Interviewer: The target is a FAS1 domain-containing protein from Lupinus luteus: MKNQASGVIGDFNKAQQDAGITIFVPRDAAFARLPQSLKIQSLPADKKALVIEYHAIHSYYGADILKILVNPFEPTLATEVTNATSFRFSIAQFKGYVVIHTGIGKRSVVMETIYDRKPLAIYSVSDVLLPRDIFQ

The starting binder is this nanobody: EVQLQASGGGLVQAGGSLRLSCAASRSILNFILMGWYRQAPGKQRELVASILPSGFAFYPDSVKGRFAISRDNAENTVYLQMNSLKPEDTAVYYCNTFAFGLREFWGQGTQVTVSS

Co-folded model of the target and the binder:
């Protein structure tokens, strides 16, 4: 739905700028646990960029919102640069923690709030988010 | 280790423009974010603009519509075009990058002073 000047929703760029961004950053230990076949650094540059963008959501989720967020098909920035159905993940709560599941490996646990000031939120996560779109 | 070199600050009248540059010592395609923060004396450092590898950019409301971040992957450089500058934009501006493993790298600041 895009219509600048009309004022209906505003243009696509304005809506994206107002939405903010949430980024999940794996710790160094998460990378040490990856099997050789899942090492991101050996990927072609275009696929490596998609894995990076899979760690970002085009919405600002401050800690209060993130703690209650439930979406089994959360779109990521990788979704936006590919198509509407790819590169999604599940986000929910388990035993008081926010958890992310990509369909590959263990659920990743959201751990620390690194930065939380609208329009940017950054959280550490326990495991690298591996999109099944690339690693399956 | 990533080295970041920020430049382009200076003194400018209100309503004027400046363009800041941040050159990185290695490819910027491998970072989650590159961006600019600013800090006025006695205040917390705050986000001004960020950009992802895809070129997606975002800004706080205080600068939206006036500032534009862009990137040149071939030169490993990120730019901040600042237009319609106001006295409240006066601060030291820092570029930074945020990489996997919670590795954060900061450039030295460049002073922007906006006079009325």
């Amino acid at each position: 739905m895009k219509n600048q000047a009309s004022g209906v929703i505003g243009d696509f760029n304005k809506a994206q700028q107002d939405a903010g961004i949430t980024i999940f950053v794996p710790r160094d230990a998460a990378f040490a646990r990856l099997p050789q076949s899942l090492k991101i650094q050996s990927l072609p540059a275009d696929k490596k960029a998609l894995v990076i963008e899979y760690h970002a959501i085009h919405s600002y989720y401050g800690a209060d919102i993130l703690k209650i967020l439930v979406n089994p098909f959360e779109p990521t920035l990788a979704t936006e640069v590919t198509n509407a159905t790819s590169f999604r993940f599940s986000i929910a709560q388990f035993k008081g923690y926010v958890v992310i599941h990509t369909g590959i490996g263990k659920r990743s646990v959201v751990m620390e709030t690194i930065y939380d000031r609208k329009p940017l939120a950054i959280y550490s996560v326990s495991d690298v988010l591996l999109p099944r779109d690339i690693f399956q | 280790e990533v080295q970041l070199q920020a430049s382009g600050g200076g003194l400018v009248q209100a309503g004027g423009s400046l363009r800041l540059s941040c050159a990185a010592s290695r490819s910027i395609l491998n970072f989650i974010l590159m961006g600019w923060y600013r800090q006025a004396p006695g205040k917390q450092r705050e986000l001004v603009a960020s950009i992802l590898p895809s070129g997606f950019a975002f800004y706080p409301d205080s600068v939206k519509g006036r500032f534009a971040i862009s990137r040149d992957n071939a030169e490993n450089t990120v730019y901040l075009q600042m237009n319609s500058l106001k006295p409240e934009d006066t601060a030291v501006y820092y570029c930074n990058t945020f990489a996997f493993g919670l590795r954060e790298f900061w450039g030295q600041g460049t002073q922007v002073t906006v006079s009325s």

Where do they meet?

Designer: All structures and binding effects here are model predictions, not experimental results. Numbering runs sequentially along each chain, without an antibody scheme. The binder's three CDR loops cover a hydrophobic surface that includes target I21, I23, V25, F31, I52 and L120, with charged D28 and E53 nearby. Its framework reaches target Y115 and R117.

Interviewer: What does P53R+F58V+G101S do in round one?

Designer: It ranks higher and becomes the running best. In CDR2, arginine meets target A49 where proline met I52, and the smaller valine keeps target I21 while trading L120 for G20 and P119. In CDR3, serine rests against target F31, replacing glycine's backbone hydrogen bond to P26. This round alone cannot divide the credit.

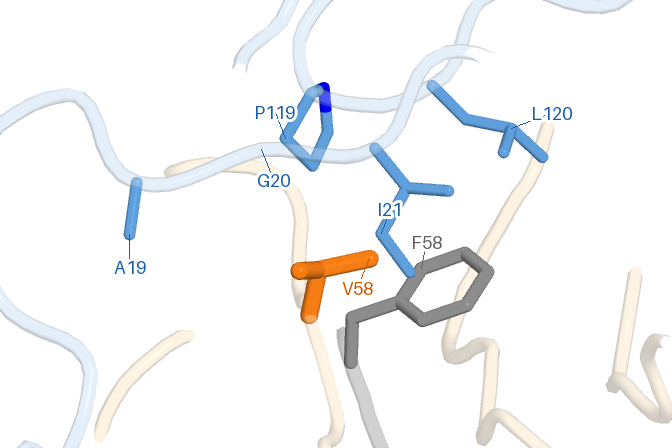
F58V beside target G20, I21, P119 and L120, with the old side chain gray, the new one orange and target residues blue. Dashes in these pictures mark polar contacts in a single prediction; the text counts only contacts that most of the models share.

Interviewer: What about adding S50D+S101Y?

Designer: Predicted binding is reduced. Aspartate, like serine, only grazes target L120. Tyrosine keeps target F31 and reaches Q41, but the pose shifts and binder F100 loses target F31 and V51. The added ring may crowd its neighbour.

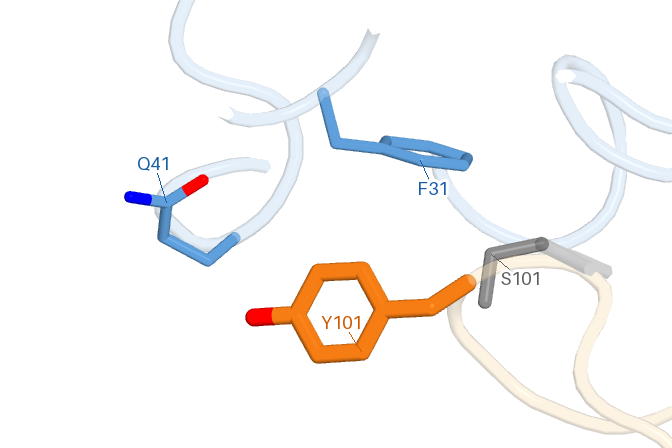
S101Y near target F31 and Q41, with the old binder laid onto the new pose.

Interviewer: And S50N+L52I+F56W+F98Y?

Designer: That ranks lower than the running best. Binder positions 50 and 52 keep their partners, and tryptophan adds contact with target Q16 and a hydrogen bond to H58. Tyrosine loses target I114, perhaps because its hydroxyl suits that hydrophobic patch poorly.

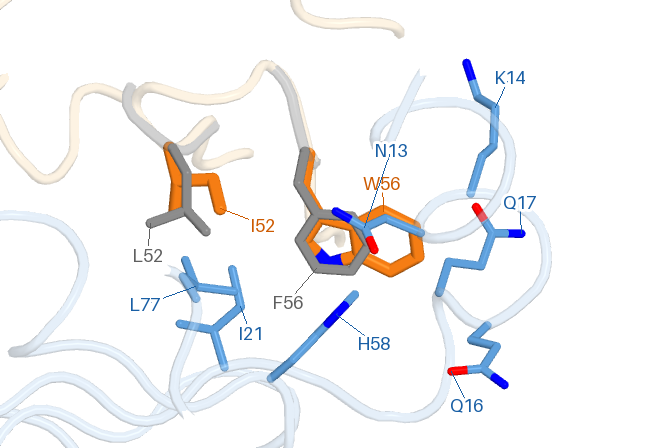
F56W and L52I near target Q16, I21, H58 and L77.

Interviewer: How does Y59V+F100Q fare?

Designer: Predicted binding is essentially unchanged, so the running best stays. Binder position 59 skims target P119 either way. Glutamine gives up phenylalanine's packing against target F31, I40, V51, I52 and H55, and the pose moves. The contacts don't explain why that costs so little.

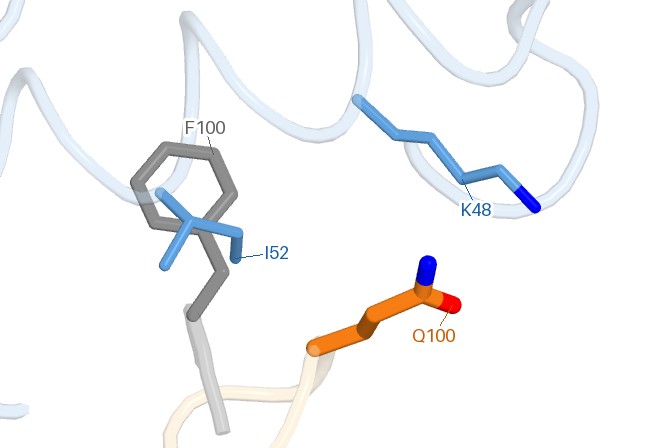
F100Q near target K48 and I52, with the old binder laid onto the new pose.

Interviewer: Round five is L52K+S101Y+L102N+R103Y. What happens?

Designer: A large predicted loss, with no reliable pose to inspect. Previously, the leucines touched target I21, L77 and V25, and the arginine formed a salt bridge with target D28. Making hydrophobic contacts polar while removing a charge pair could plausibly account for it.

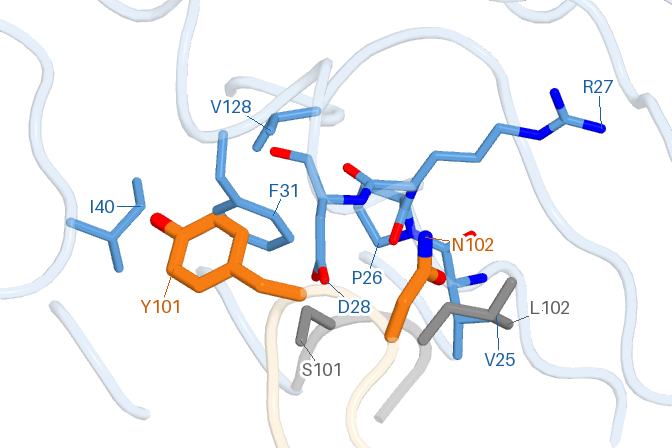
L102N and S101Y near target V25, D28 and F31, with the variant laid onto the earlier design's pose.

Interviewer: What comes of F100L+L102G?

Designer: Predicted binding is improved, and both mutations carry forward. Leucine retains target F31, I40 and H55, exchanging V51 and I52 for P26. Glycine gives up packing against target V25 but makes a backbone hydrogen bond to P26. Smaller residues may let CDR3 settle closer.

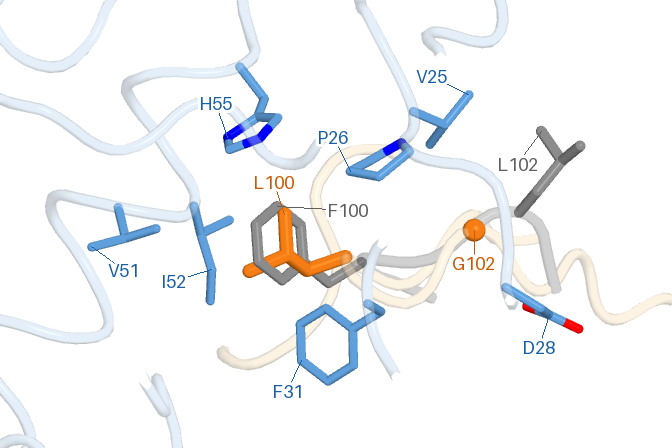
F100L and L102G beside target V25, P26, F31 and H55.

Interviewer: And S54G+A99G+L100F on that design?

Designer: It ranks worse. The glycines give up serine's contact with target L77 and alanine's faint touch on V25, and may loosen the loops. The restored phenylalanine regains target V51 and I52 but loses P26 and H55.

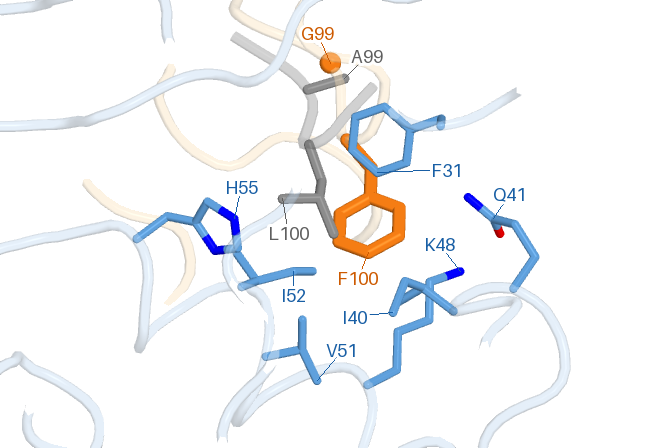
L100F and A99G with target F31, I40, V51 and I52.

Interviewer: What does L52M+S54K give?

Designer: A predicted loss. Methionine adds target A56 to leucine's contacts, while lysine meets target E53 and V81 instead of L77. Elsewhere, binder L33 loses target I21 and binder F98 loses target I23 and V25, which may outweigh the additions.

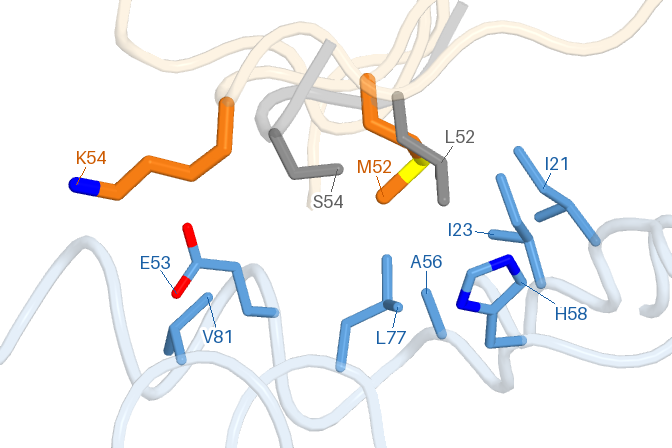
L52M and S54K near target E53, A56, L77 and V81.

Interviewer: What about R53P by itself?

Designer: The reversion ranks lower, so arginine stays. In the running best it touches target A49 and forms a salt bridge with target E53. Proline only lies against target I52. The charge pair probably matters, since binder S54 regaining a hydrogen bond to that glutamate does not make up the difference.

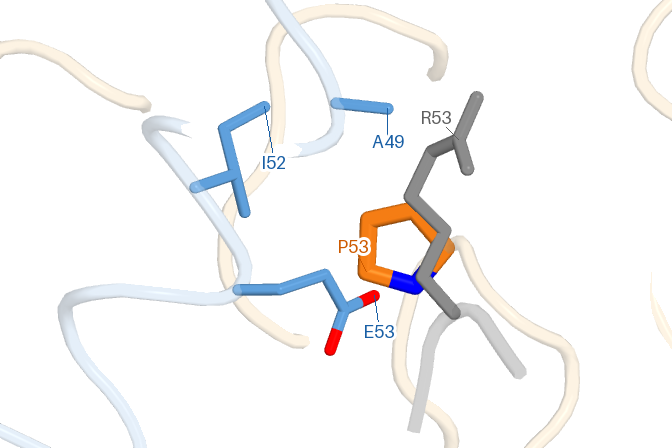
R53P beside target A49, I52 and E53.

Interviewer: And F98L by itself?

Designer: A predicted gain, giving a new running best. Leucine keeps target I23 and I122 but drops the ring's contacts with V25 and I114, while binder L47 loses target Y115. Binder I32 gains target H55. A smaller side chain may fit more easily, though the contacts offer no clear explanation.

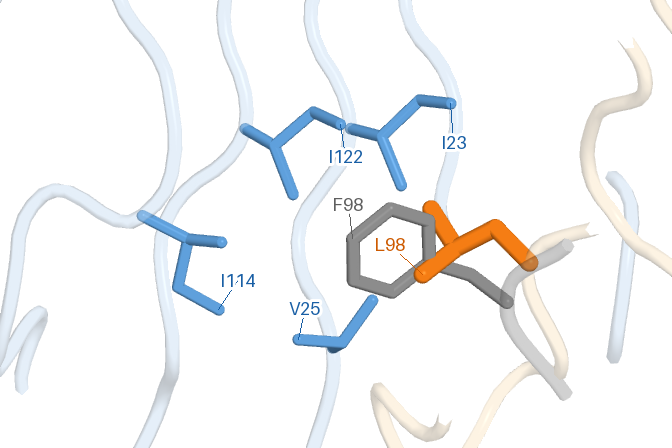
F98L among target I23, V25, I114 and I122.

Interviewer: How does L33G+Y59F+L100Y+G102M compare?

Designer: It ranks far lower. Glycine in CDR1 removes leucine's packing against target I23 and L120, and tyrosine loses target P26 and H55. Binder position 59 remains peripheral. Methionine adds contacts with target V25, R27, I114 and S124, without rescuing the combination.

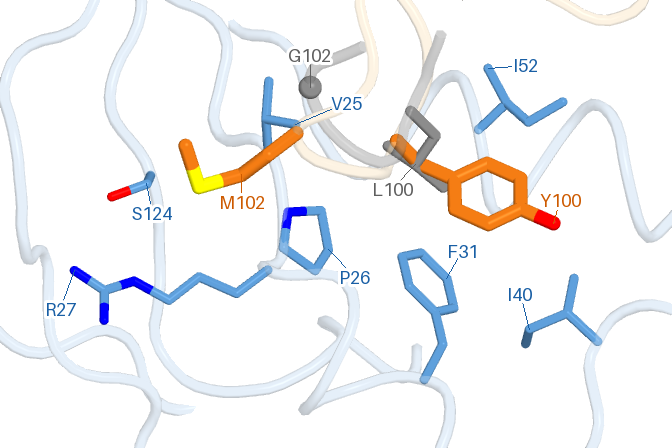
L100Y and G102M near target V25, P26, R27, F31 and I52.

Interviewer: Round twelve brings R53P+V58F+L100F+G102L. What is the outcome?

Designer: Predicted binding is sharply reduced. All four restore starting residues. Proline removes the salt bridge to target E53, and binder F58 trades target G20 and P119 for L120. The larger CDR3 residues touch more of the target, yet binder L98 loses target I23. More contact need not mean a better fit.

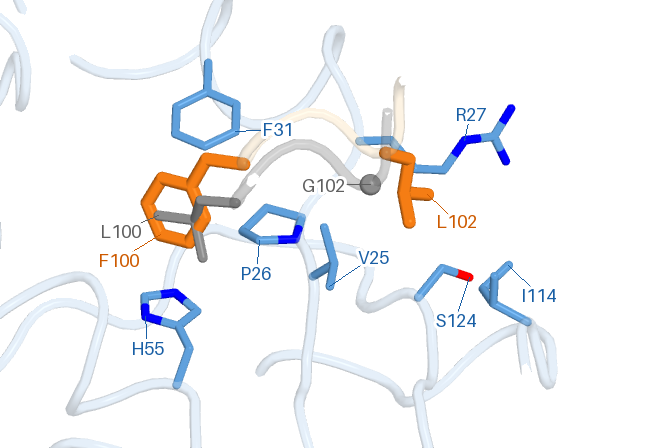
L100F and G102L near target V25, P26, F31, H55 and I114.

Interviewer: What about S50T+L52W+F56Y+A99T?

Designer: This ranks better and becomes the running best. Tryptophan keeps target I21 and L77, extends to I23, I52 and A56, and hydrogen-bonds to E53. Tyrosine retains target I21 and H58, adding hydrogen bonds to H58 and the G20 backbone. Framework contacts with target Y115 and R117 return. Both threonines remain marginal, so the aromatics are the likelier contributors, though neither is isolated.

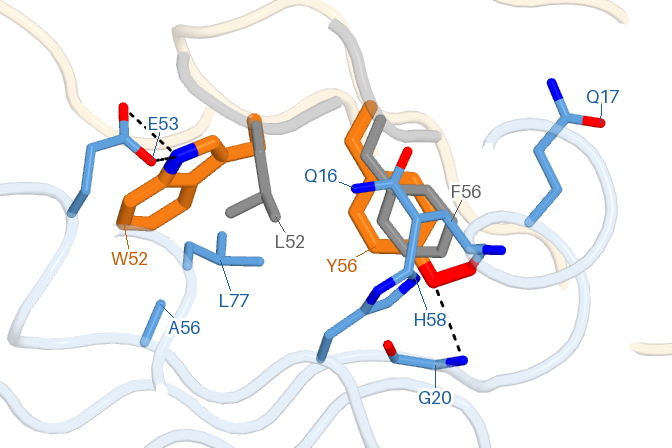
F56Y and L52W beside target G20, E53, A56, H58 and L77.

Interviewer: Where does L33V+Y59D land?

Designer: It ranks far worse, and its pose is too uncertain to read. The leucine had rested against target I23 and L120, whereas the tyrosine hardly reached P119. Valine may be too short, but the new negative charge could also be responsible.

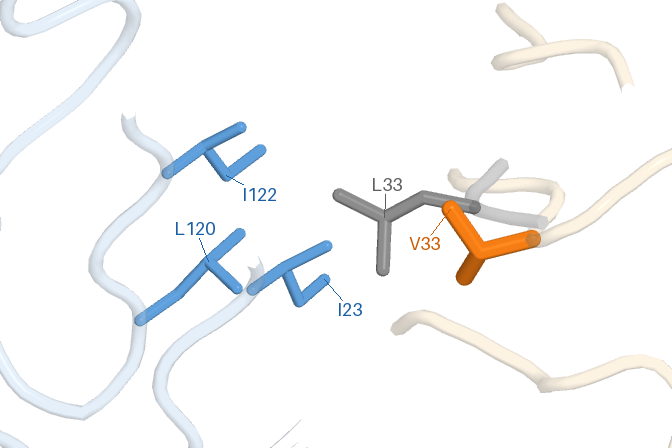
L33V near target I23, L120 and I122.

Interviewer: And L33F?

Designer: That brings a large predicted loss. Phenylalanine keeps target I23 but loses L120, and binder W52 loses both its contact with target I52 and its hydrogen bond to E53. Together with the glycine and valine rounds, this suggests that the site needs leucine's particular size and shape.

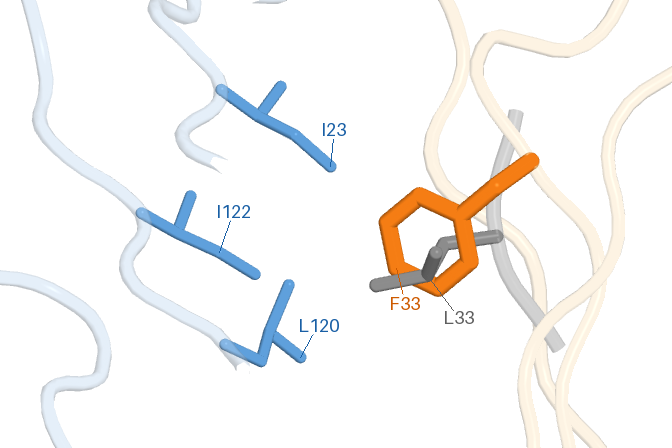
L33F near target I23, L120 and I122.

Interviewer: Which design is best overall?

Designer: The one from round thirteen, which ranks far higher than the start and has a confidently predicted interface. It carries S50T+L52W+P53R+F56Y+F58V+F98L+A99T+F100L+G101S+L102G.

Its sequence is: EVQLQASGGGLVQAGGSLRLSCAASRSILNFILMGWYRQAPGKQRELVATIWRSGYAVYPDSVKGRFAISRDNAENTVYLQMNSLKPEDTAVYYCNTLTLSGREFWGQGTQVTVSS

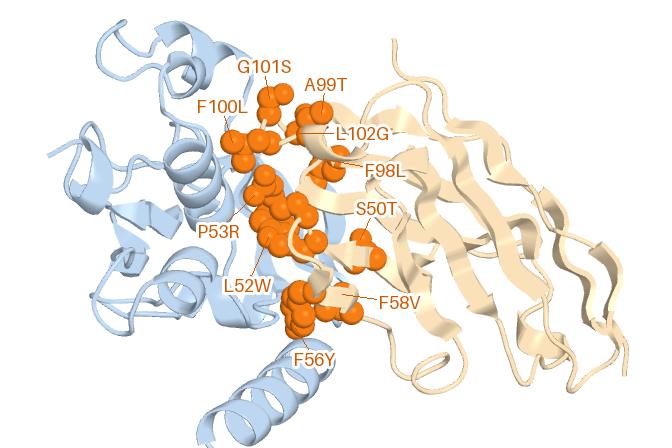
The whole final complex, with the target pale blue, the binder pale orange and side chains that differ from the start as orange spheres.

Interviewer: So what does this target want from a binder?

Designer: The predictions favor well-fitted hydrophobic side chains, with positive charges facing the target's acids. The clearest evidence supports binder L33 against target I23 and L120, binder L98 against target I122, and binder R53 paired with target E53.

From grouped mutations, they also favor aromatics that can hydrogen-bond at binder positions 52 and 56, a compact valine at 58, and leucine at 100 with glycine at 102. Binder S101 and R103 engage target D28, while framework E46 and K64 pair with target R117 and D18.

They argue against resizing binder L33, returning proline to position 53, or loading CDR3 with bulky rings merely to add contact.